# Side-chain swaps in an antibody Fv against a YdhG-like protein

The target is a bacterial YdhG-like domain-containing protein.

Target sequence: MSESTSFDVLVDKYISQFPSDVQVKLQSLRQIISNSAPNAVEKISYKMPTYAEHGNLVHFAAYSKHIGFYPGASGIEAFKEELSRYKGAKGSVQFPLDQPLPEELIRRIVEFRVRANVEKSREKKRKK

Starting Fv, numbered sequentially along each chain: VH: QITLKESGPTLVKPTQTLTLTCTFSGFSLSTTRFGVSWIRQPPGKALEWLASILPNNLKDYNPSLKSRLTVTKDTSKNQVVLTMTNMDPVDTATYYCARNRNREIYYWGQGTLVTVSS VL: DIQMTQSPSSLSTSVGDRVTITCRASQDILTALAWYQQKPGKAPKLLIYDADSLQSGVASRFSGSGSGTDFTFTISSLQPEDVATYFCQQYWSFPATFGQGTKLEIK

Modelled complex:
Amino acid sequence: MSESTSFDVLVDKYISQFPSDVQVKLQSLRQIISNSAPNAVEKISYKMPTYAEHGNLVHFAAYSKHIGFYPGASGIEAFKEELSRYKGAKGSVQFPLDQPLPEELIRRIVEFRVRANVEKSREKKRKK
Amino acid sequence: QITLKESGPTLVKPTQTLTLTCTFSGFSLSTTRFGVSWIRQPPGKALEWLASILPNNLKDYNPSLKSRLTVTKDTSKNQVVLTMTNMDPVDTATYYCARNRNREIYYWGQGTLVTVSS
Amino acid sequence: DIQMTQSPSSLSTSVGDRVTITCRASQDILTALAWYQQKPGKAPKLLIYDADSLQSGVASRFSGSGSGTDFTFTISSLQPEDVATYFCQQYWSFPATFGQGTKLEIK
């Protein structure tokens, strides 16, 4: 039965270990990513909630004062001006827990990553 | 086994408000990670998505119908409720509740035909 | 809204024939497309998702292909139980929208 599809209950377990206010924010992020990547598989990779569609798209993790969002270097570079108000690194950005998540920006980053992965997959199928 | 059942009136007069209830068994709305949708199908026509309610209580509505629609859930009764105001004969359709997997739909209710006429 | 244009609107063919149905999206939907079978008086049944992924428990004679805006649904060898209406659904963007359906009959 399709109930056994890619949905990973270990992400529920990961989220449940945090305080309730953090859980609400993590569940909101989870929903934004899932809505933005309708074919993505949810799993745990690198000990973090991970979303994959033709390869890894994004990861997230909670820390004491922020959520780490990991769209990879291309995702950070493509949106670097809009992400400039947040702390970050080459492949990651930090969203403070005491602020609302930038939902529209997250949606656009995830959609960008989906398009990139699909196009990369199409290019591989054309090679012989 | 997962089942969904629509209940509500089968005949509604123009301008009245339609209220439909979807009752779920085989899973719990309080713990599910899947959204619930309402979809209708006028006789002989394409399916039309109306509204969804997600586990985090986020609600999405078809923009063309948003002002007429309200979706709510009652996790204690394991039910989702659709309210559609100002019914018109063009709203005659079979109304389905459904559980999304992501946004594609695997579990459908059997549907209930709602006729709108004077 | 993303319009889904499905063709043909109806099709009559023989048992054993290959059946092909197409959907076109008004915008790029990548591979966020599902195909459903609906028999009279019944709820739709999911056959294919992600444009080409066969749903568990669905017969292997059903298949899908395509990406972007042009999608194809195929029944490799029509069986009597395949008499139904078939339709596509895009789920890339809200609102989810559906093709108008192809009524499949046997001669």

The binding outcomes rest on modelled interfaces, so structures and outcomes alike are computed rather than measured.

## 1. Heavy-chain F34V

The predicted outcome of heavy-chain F34V is a loss in engagement of the target. Phe34, in CDR-H1, has no consistent contact with the target in the starting design, and the valine mutant cannot be placed reliably. The contacts do not explain the loss, and the starting design remains the baseline.

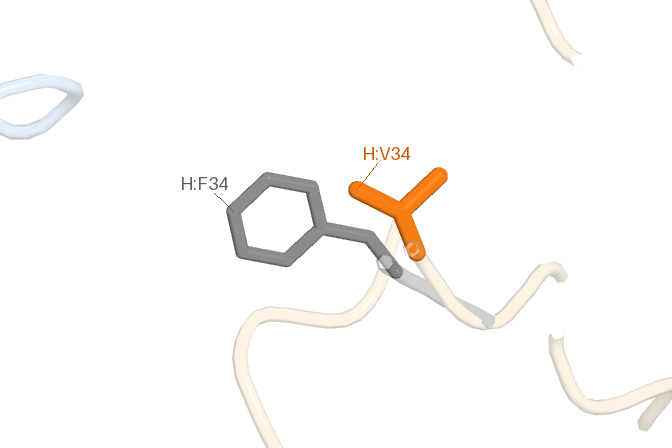
Heavy-chain F34V laid onto the earlier pose, with the old side chain gray and the new one orange; target residues, blue in close-ups, are too distant to be drawn here. These views use one predicted model apiece and draw its polar contacts as dashes; the text goes by what most predictions agree on, which may be fewer bonds.

## 2. Light-chain D50Y

With light-chain D50Y, the binder is expected to bind the target less readily. Asp50, in CDR-L2, rests against target Asn39 and hydrogen-bonds to it, although it also lies near the like charge of target Glu53. The mutant has no dependable pose. Tyrosine removes the repulsion, but its ring may be too bulky for this polar site. Asp50 stays.

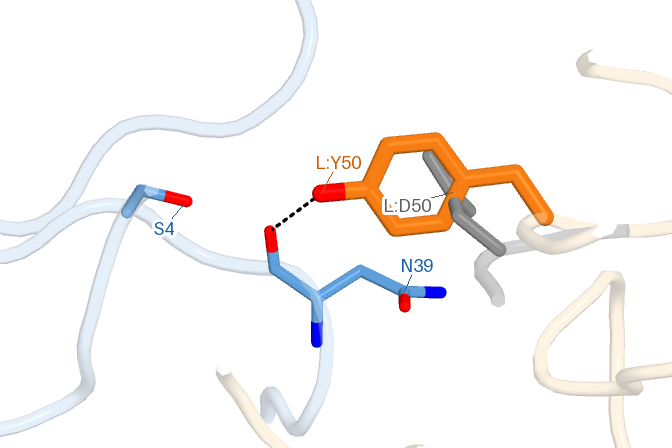
Light-chain D50Y, with target Ser4 and Asn39.

## 3. Heavy-chain F34V+L58Y

Against the baseline, the heavy-chain F34V+L58Y mutant loses on predicted affinity. Neither Phe34 nor Leu58, in CDR-H2, holds a steady contact beforehand, and the mutant complex is too uncertain to interpret. The result resembles that of F34V alone and says little about the tyrosine. The pair is dropped.

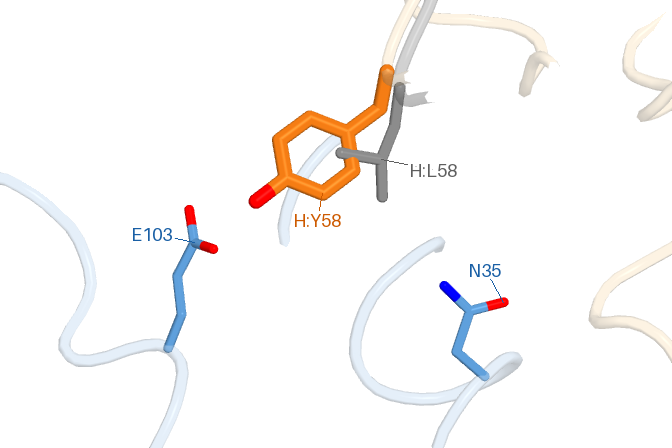
Heavy-chain L58Y laid onto the earlier pose, with target Asn35 and Glu103.

## 4. Heavy-chain L58Y+E104L

Applied to this binder, heavy-chain L58Y+E104L is predicted to be highly beneficial for binding. Tyr58 lies against target Gln31, whereas the shorter leucine has no regular partner. Position 104, in CDR-H3, makes no persistent contact as either glutamate or leucine. The added aromatic surface may help, as may the removal of a negative charge, but the two effects cannot be separated. Both swaps enter the baseline.

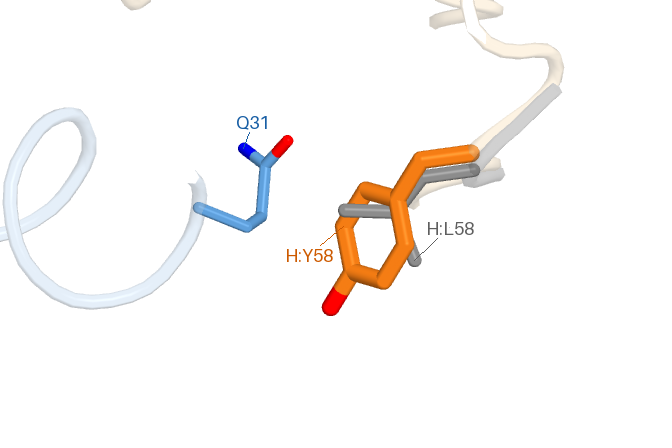
Heavy-chain L58Y beside target Gln31, with the old binder laid onto the new pose.

## 5. Heavy-chain R103V+Y106N

Carrying heavy-chain R103V+Y106N, the binder forms a modelled interaction far weaker than that of the baseline. Before these CDR-H3 swaps, Arg103 hydrogen-bonds to both the backbone and side chain of target Asn35, while Tyr106 leans on target Met1. No reliable arrangement emerges afterwards. Valine has no side-chain donor and asparagine offers little packing surface, so either swap could be responsible. Neither is kept.

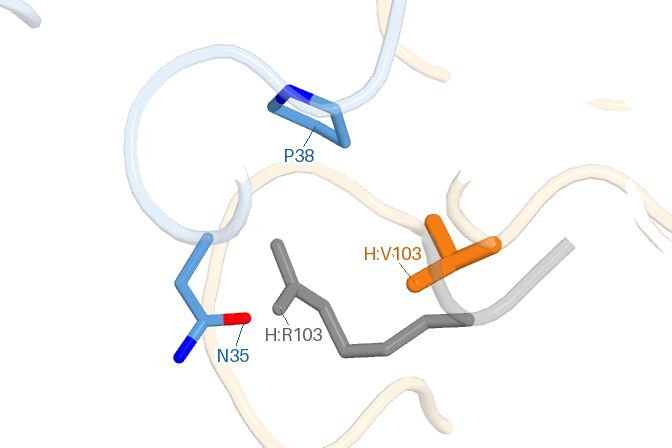
Heavy-chain R103V, with target Asn35 and Pro38.

## 6. Heavy-chain F34V

On the present baseline, the computed outcome of heavy-chain F34V is an improvement in engagement. Phe34 now contacts target Glu3 and Ser6, and valine retains only the contact with Glu3, which does not in itself explain a gain. Because the same swap is unfavorable in mutant 1, its value appears to depend on the surroundings: with heavy-chain Tyr58 and Leu104 both present, a smaller residue may accommodate the target's N-terminal segment better. Val34 is carried forward.

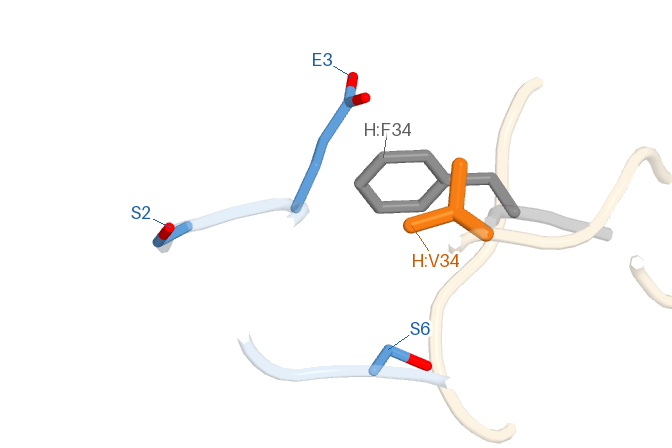
Heavy-chain F34V, with target Ser2, Glu3 and Ser6.

## 7. Heavy-chain R101G

With heavy-chain R101G, the binder is predicted to bind far less readily. Arg101, in CDR-H3, lies along target Met1, Thr5 and Ser6, and hydrogen-bonds to the Thr5 side chain and the backbones of Thr5 and Ala40. Glycine only grazes target Glu3, Ser4, Thr5 and Phe7.

Heavy-chain Asn102 gains packing against target Thr5 and hydrogen bonds to the backbones of Ser4 and Ser6, while heavy-chain Asn56 loses contact with target Phe7. This rearrangement apparently cannot replace a long side chain that bridges two parts of the target. The baseline stands.

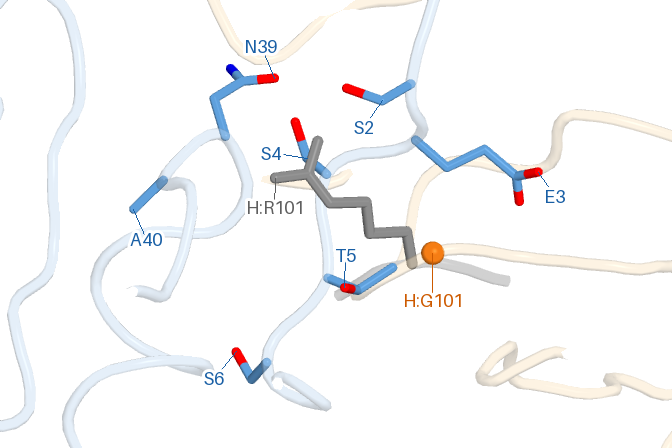
Heavy-chain R101G, with target Ser2 through Ser6, Asn39 and Ala40.

## 8. Heavy-chain R101E + light-chain L30Y

The mutant combining heavy-chain R101E + light-chain L30Y loses heavily to the baseline on predicted affinity. It gives up the Arg101 side chain and replaces Leu30, in CDR-L1, which sits against target Val114, Arg115 and Val118. No trustworthy pose results. Glutamate cannot donate hydrogen bonds as arginine does, and tyrosine may crowd the target helix, but the share of each is unknown. Both swaps are discarded.

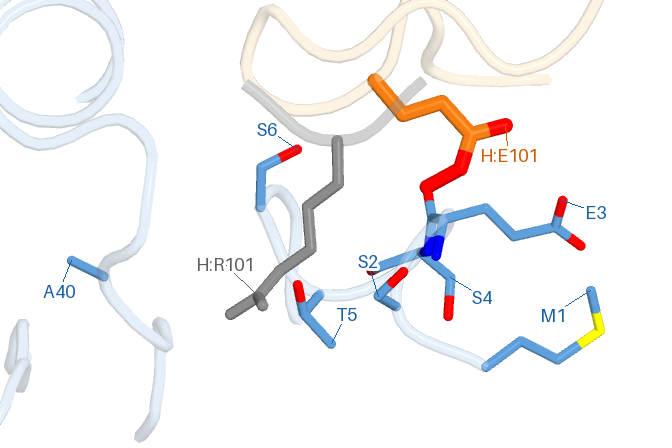
Heavy-chain R101E, with target Met1 through Ser6 and Ala40.

## 9. Heavy-chain Y58K+R101L

Heavy-chain Y58K+R101L is predicted to be severely detrimental to binding. Lysine replaces the ring that covers target Gln31 with a flexible, charged chain, and leucine lacks the polar tip with which Arg101 reaches target Thr5 and Ala40. The mutant's placement is uncertain, so these are plausible causes only. The baseline is unchanged.

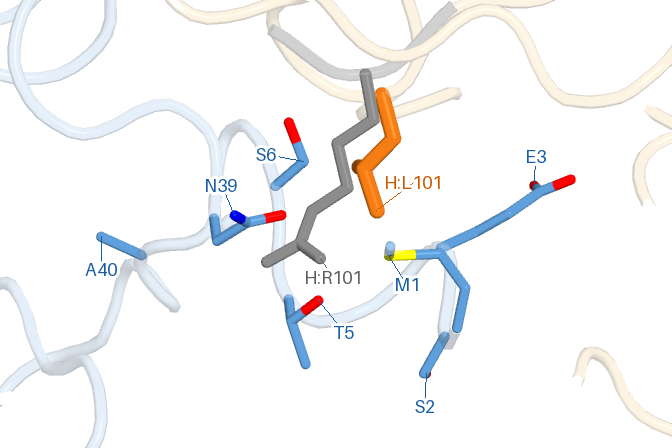
Heavy-chain R101L laid onto the earlier pose, with target residues including Met1, Thr5, Ser6 and Ala40.

## 10. Light-chain D52E

Carrying light-chain D52E, the binder forms an interaction that roughly matches the baseline in computed strength. Asp52, in CDR-L2, makes a salt bridge with target Arg122, and the longer glutamate reaches both Arg122 and Lys125. The additional pairing brings no clear benefit, perhaps because ordering and desolvating flexible charged side chains costs about as much as it returns. Asp52 is retained.

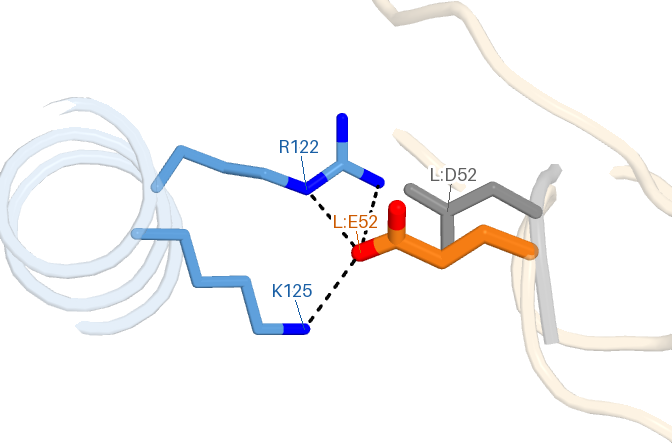
Light-chain D52E, with target Arg122 and Lys125.

## 11. Light-chain Y91P

The predicted outcome of light-chain Y91P is a large loss in engagement. Tyr91, in CDR-L3, fits against the target loop at Pro38 and Asn39 and hydrogen-bonds to Asn39. The mutant yields no well-defined complex. Proline has neither the aromatic ring nor the hydroxyl, and its constrained backbone may also distort the CDR. The swap is rejected.

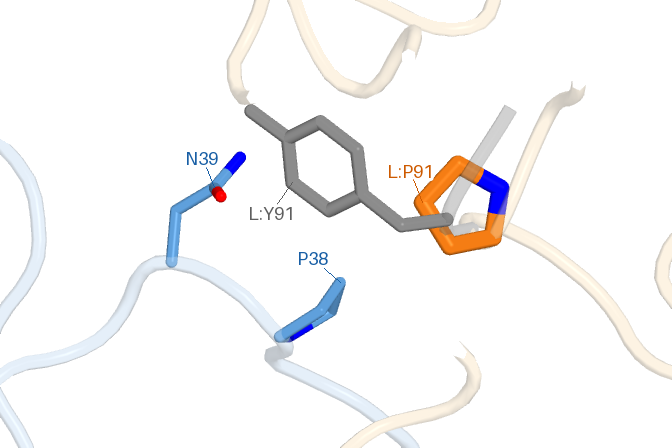
Light-chain Y91P, with target Pro38 and Asn39.

## 12. Heavy-chain Y106K

With heavy-chain Y106K, the binder is expected to bind less readily. In this baseline, Tyr106 rests on target Glu3 and hydrogen-bonds to it. Lysine might seem a natural partner for that acid, yet it forms no salt bridge and instead lies against target Met1. Heavy-chain Arg101 and Arg103 also lose their packing against target Met1 and Asn35, respectively, which suggests that the ring helps position CDR-H3. Tyr106 stays.

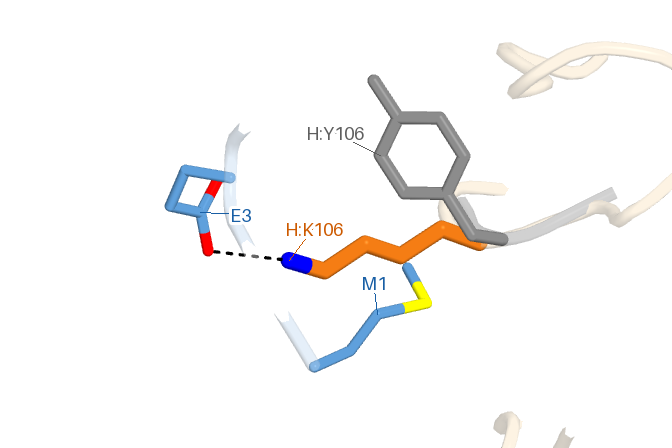
Heavy-chain Y106K, with target Met1 and Glu3.

## 13. Heavy-chain R101S + light-chain Q55Y

Against the baseline, heavy-chain R101S + light-chain Q55Y loses by a wide margin on modelled affinity. Gln55, in CDR-L2, only brushes target Met1, whereas Arg101 links target Thr5 and Ala40. The mutant cannot be positioned with confidence. Serine is probably too short to preserve that link, although harm from the tyrosine cannot be excluded. Neither swap is adopted.

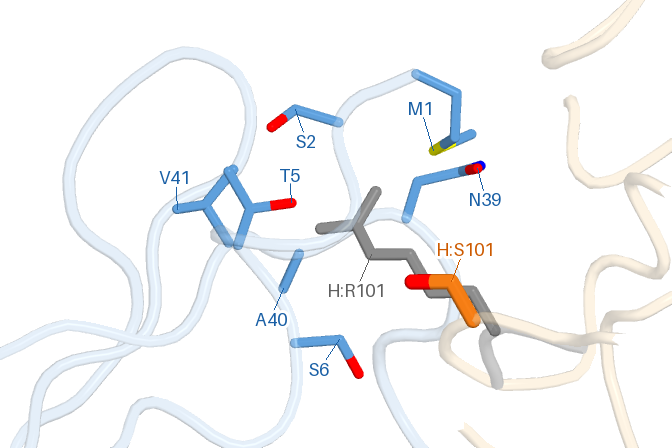
Heavy-chain R101S laid onto the earlier pose, with target residues including Met1, Thr5, Asn39 and Ala40.

## 14. Light-chain D50E

Applied to this binder, light-chain D50E is predicted to be beneficial for binding. Glutamate stays against target Asn39 but exchanges the aspartate's hydrogen bond to that residue for one to target His54. The like charge of target Glu53 remains close, so added reach is a likelier explanation than relief of repulsion. Together with mutant 2, this suggests that the site suits a slender polar side chain better than a ring. Glu50 joins the baseline.

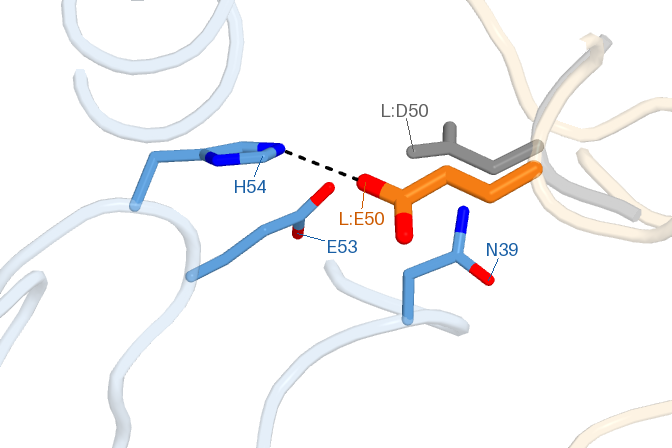
Light-chain D50E, with target Asn39, Glu53 and His54.

## 15. Heavy-chain L54F + light-chain T31Y

Carrying heavy-chain L54F + light-chain T31Y, the binder forms a predicted interaction stronger than that of the baseline. In CDR-H2, Phe54 keeps the leucine's contact with target Phe7 and extends to Gln31. In CDR-L1, Thr31 scarcely reaches target Asn39, Val118 and Arg122, whereas Tyr31 settles against Asn39, Glu53 and Val118 and hydrogen-bonds to Glu53.

Nearby, heavy-chain Asn56 gains hydrogen bonds to target Gln27 and Gln31, and heavy-chain Tyr58 meets Gln27. In exchange, hydrogen bonds are lost from heavy-chain Arg33 to the target Phe7 backbone and from heavy-chain Arg103 to the target Asn35 side chain, and light-chain Leu30 leaves target Val114. The larger rings plausibly fill spare space, though neither can be credited alone. Both are kept.

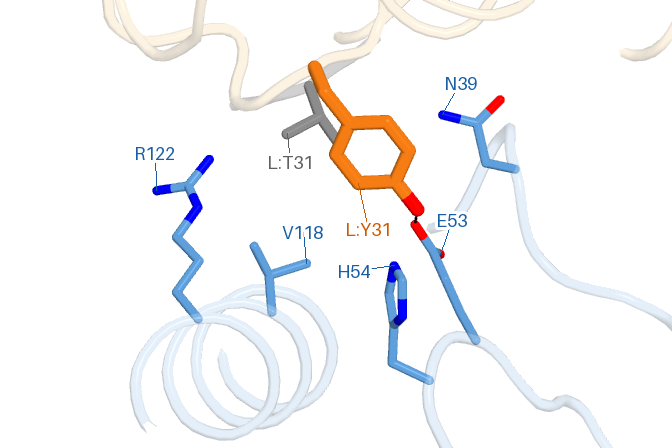
Light-chain T31Y, with target Asn39, Glu53, His54, Val118 and Arg122.

## 16. Heavy-chain R101L

The computed outcome of heavy-chain R101L alone is a large loss in engagement. Leucine preserves the arginine's contact with target Met1 but not its hydrogen bond to Thr5. Further away, heavy-chain Asn56 loses its hydrogen bond to target Gln31, and heavy-chain Tyr58 loses both its packing against target Gln27 and its bond to the Ser28 backbone. Hydrophobic contact therefore seems insufficient at this position, and Arg101 is retained.

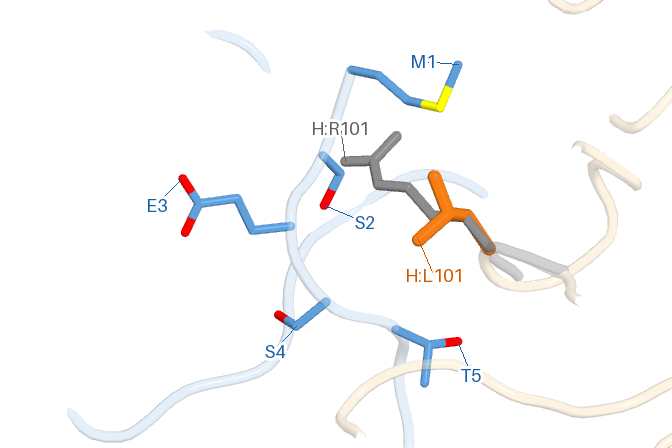
Heavy-chain R101L beside target Met1 through Thr5, with the old binder laid onto the new pose.

## The resulting design and the target's preferences

The best design is mutant 15, which carries heavy-chain F34V+L54F+L58Y+E104L and light-chain T31Y+D50E. It is predicted to bind far better than the starting Fv, and its interface is modelled with confidence.

Final sequence: VH: QITLKESGPTLVKPTQTLTLTCTFSGFSLSTTRVGVSWIRQPPGKALEWLASIFPNNYKDYNPSLKSRLTVTKDTSKNQVVLTMTNMDPVDTATYYCARNRNRLIYYWGQGTLVTVSS VL: DIQMTQSPSSLSTSVGDRVTITCRASQDILYALAWYQQKPGKAPKLLIYEADSLQSGVASRFSGSGSGTDFTFTISSLQPEDVATYFCQQYWSFPATFGQGTKLEIK

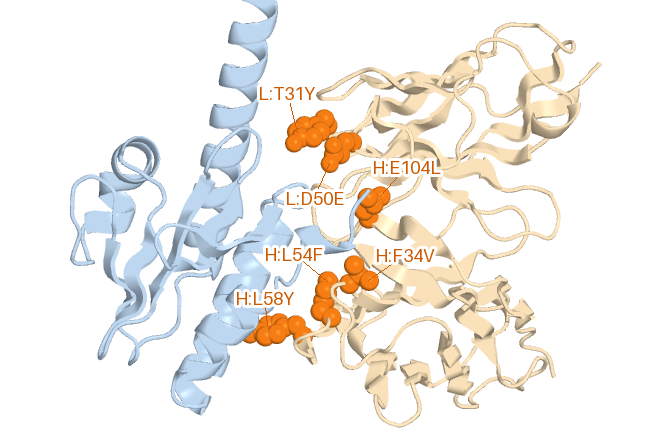
The whole final complex, with the target pale blue, the binder pale orange and the side chains that differ from the start as orange spheres.

At the target's N-terminus, the predictions most clearly favor heavy-chain Arg101, with its long reach and hydrogen-bond donors. Every mutant lacking it fares far worse, including the single swaps to glycine and leucine. Beside target Glu3, which pairs with heavy-chain Arg99, they prefer tyrosine to lysine at heavy-chain position 106. Heavy-chain Val34 is favored only in the background containing both Tyr58 and Leu104.

Around target Phe7, Gln27 and Gln31, the favored designs place aromatic rings at heavy-chain positions 54 and 58. Like light-chain Tyr31, each enters alongside another swap, so its individual worth is uncertain.

The target loop at Pro38 and Asn39 appears to suit a mixture of rings and polar groups, supplied by light-chain Tyr31, Glu50, Tyr91 and Trp92 and heavy-chain Asn102. On its flanks, heavy-chain Arg103 holds target Asn35, and light-chain Asp28 and Leu30 meet target Arg115. The predictions argue against proline at light-chain position 91, tyrosine at light-chain position 50, and heavy-chain R103V+Y106N, and they give no clear reward for an extra salt bridge from light-chain position 52.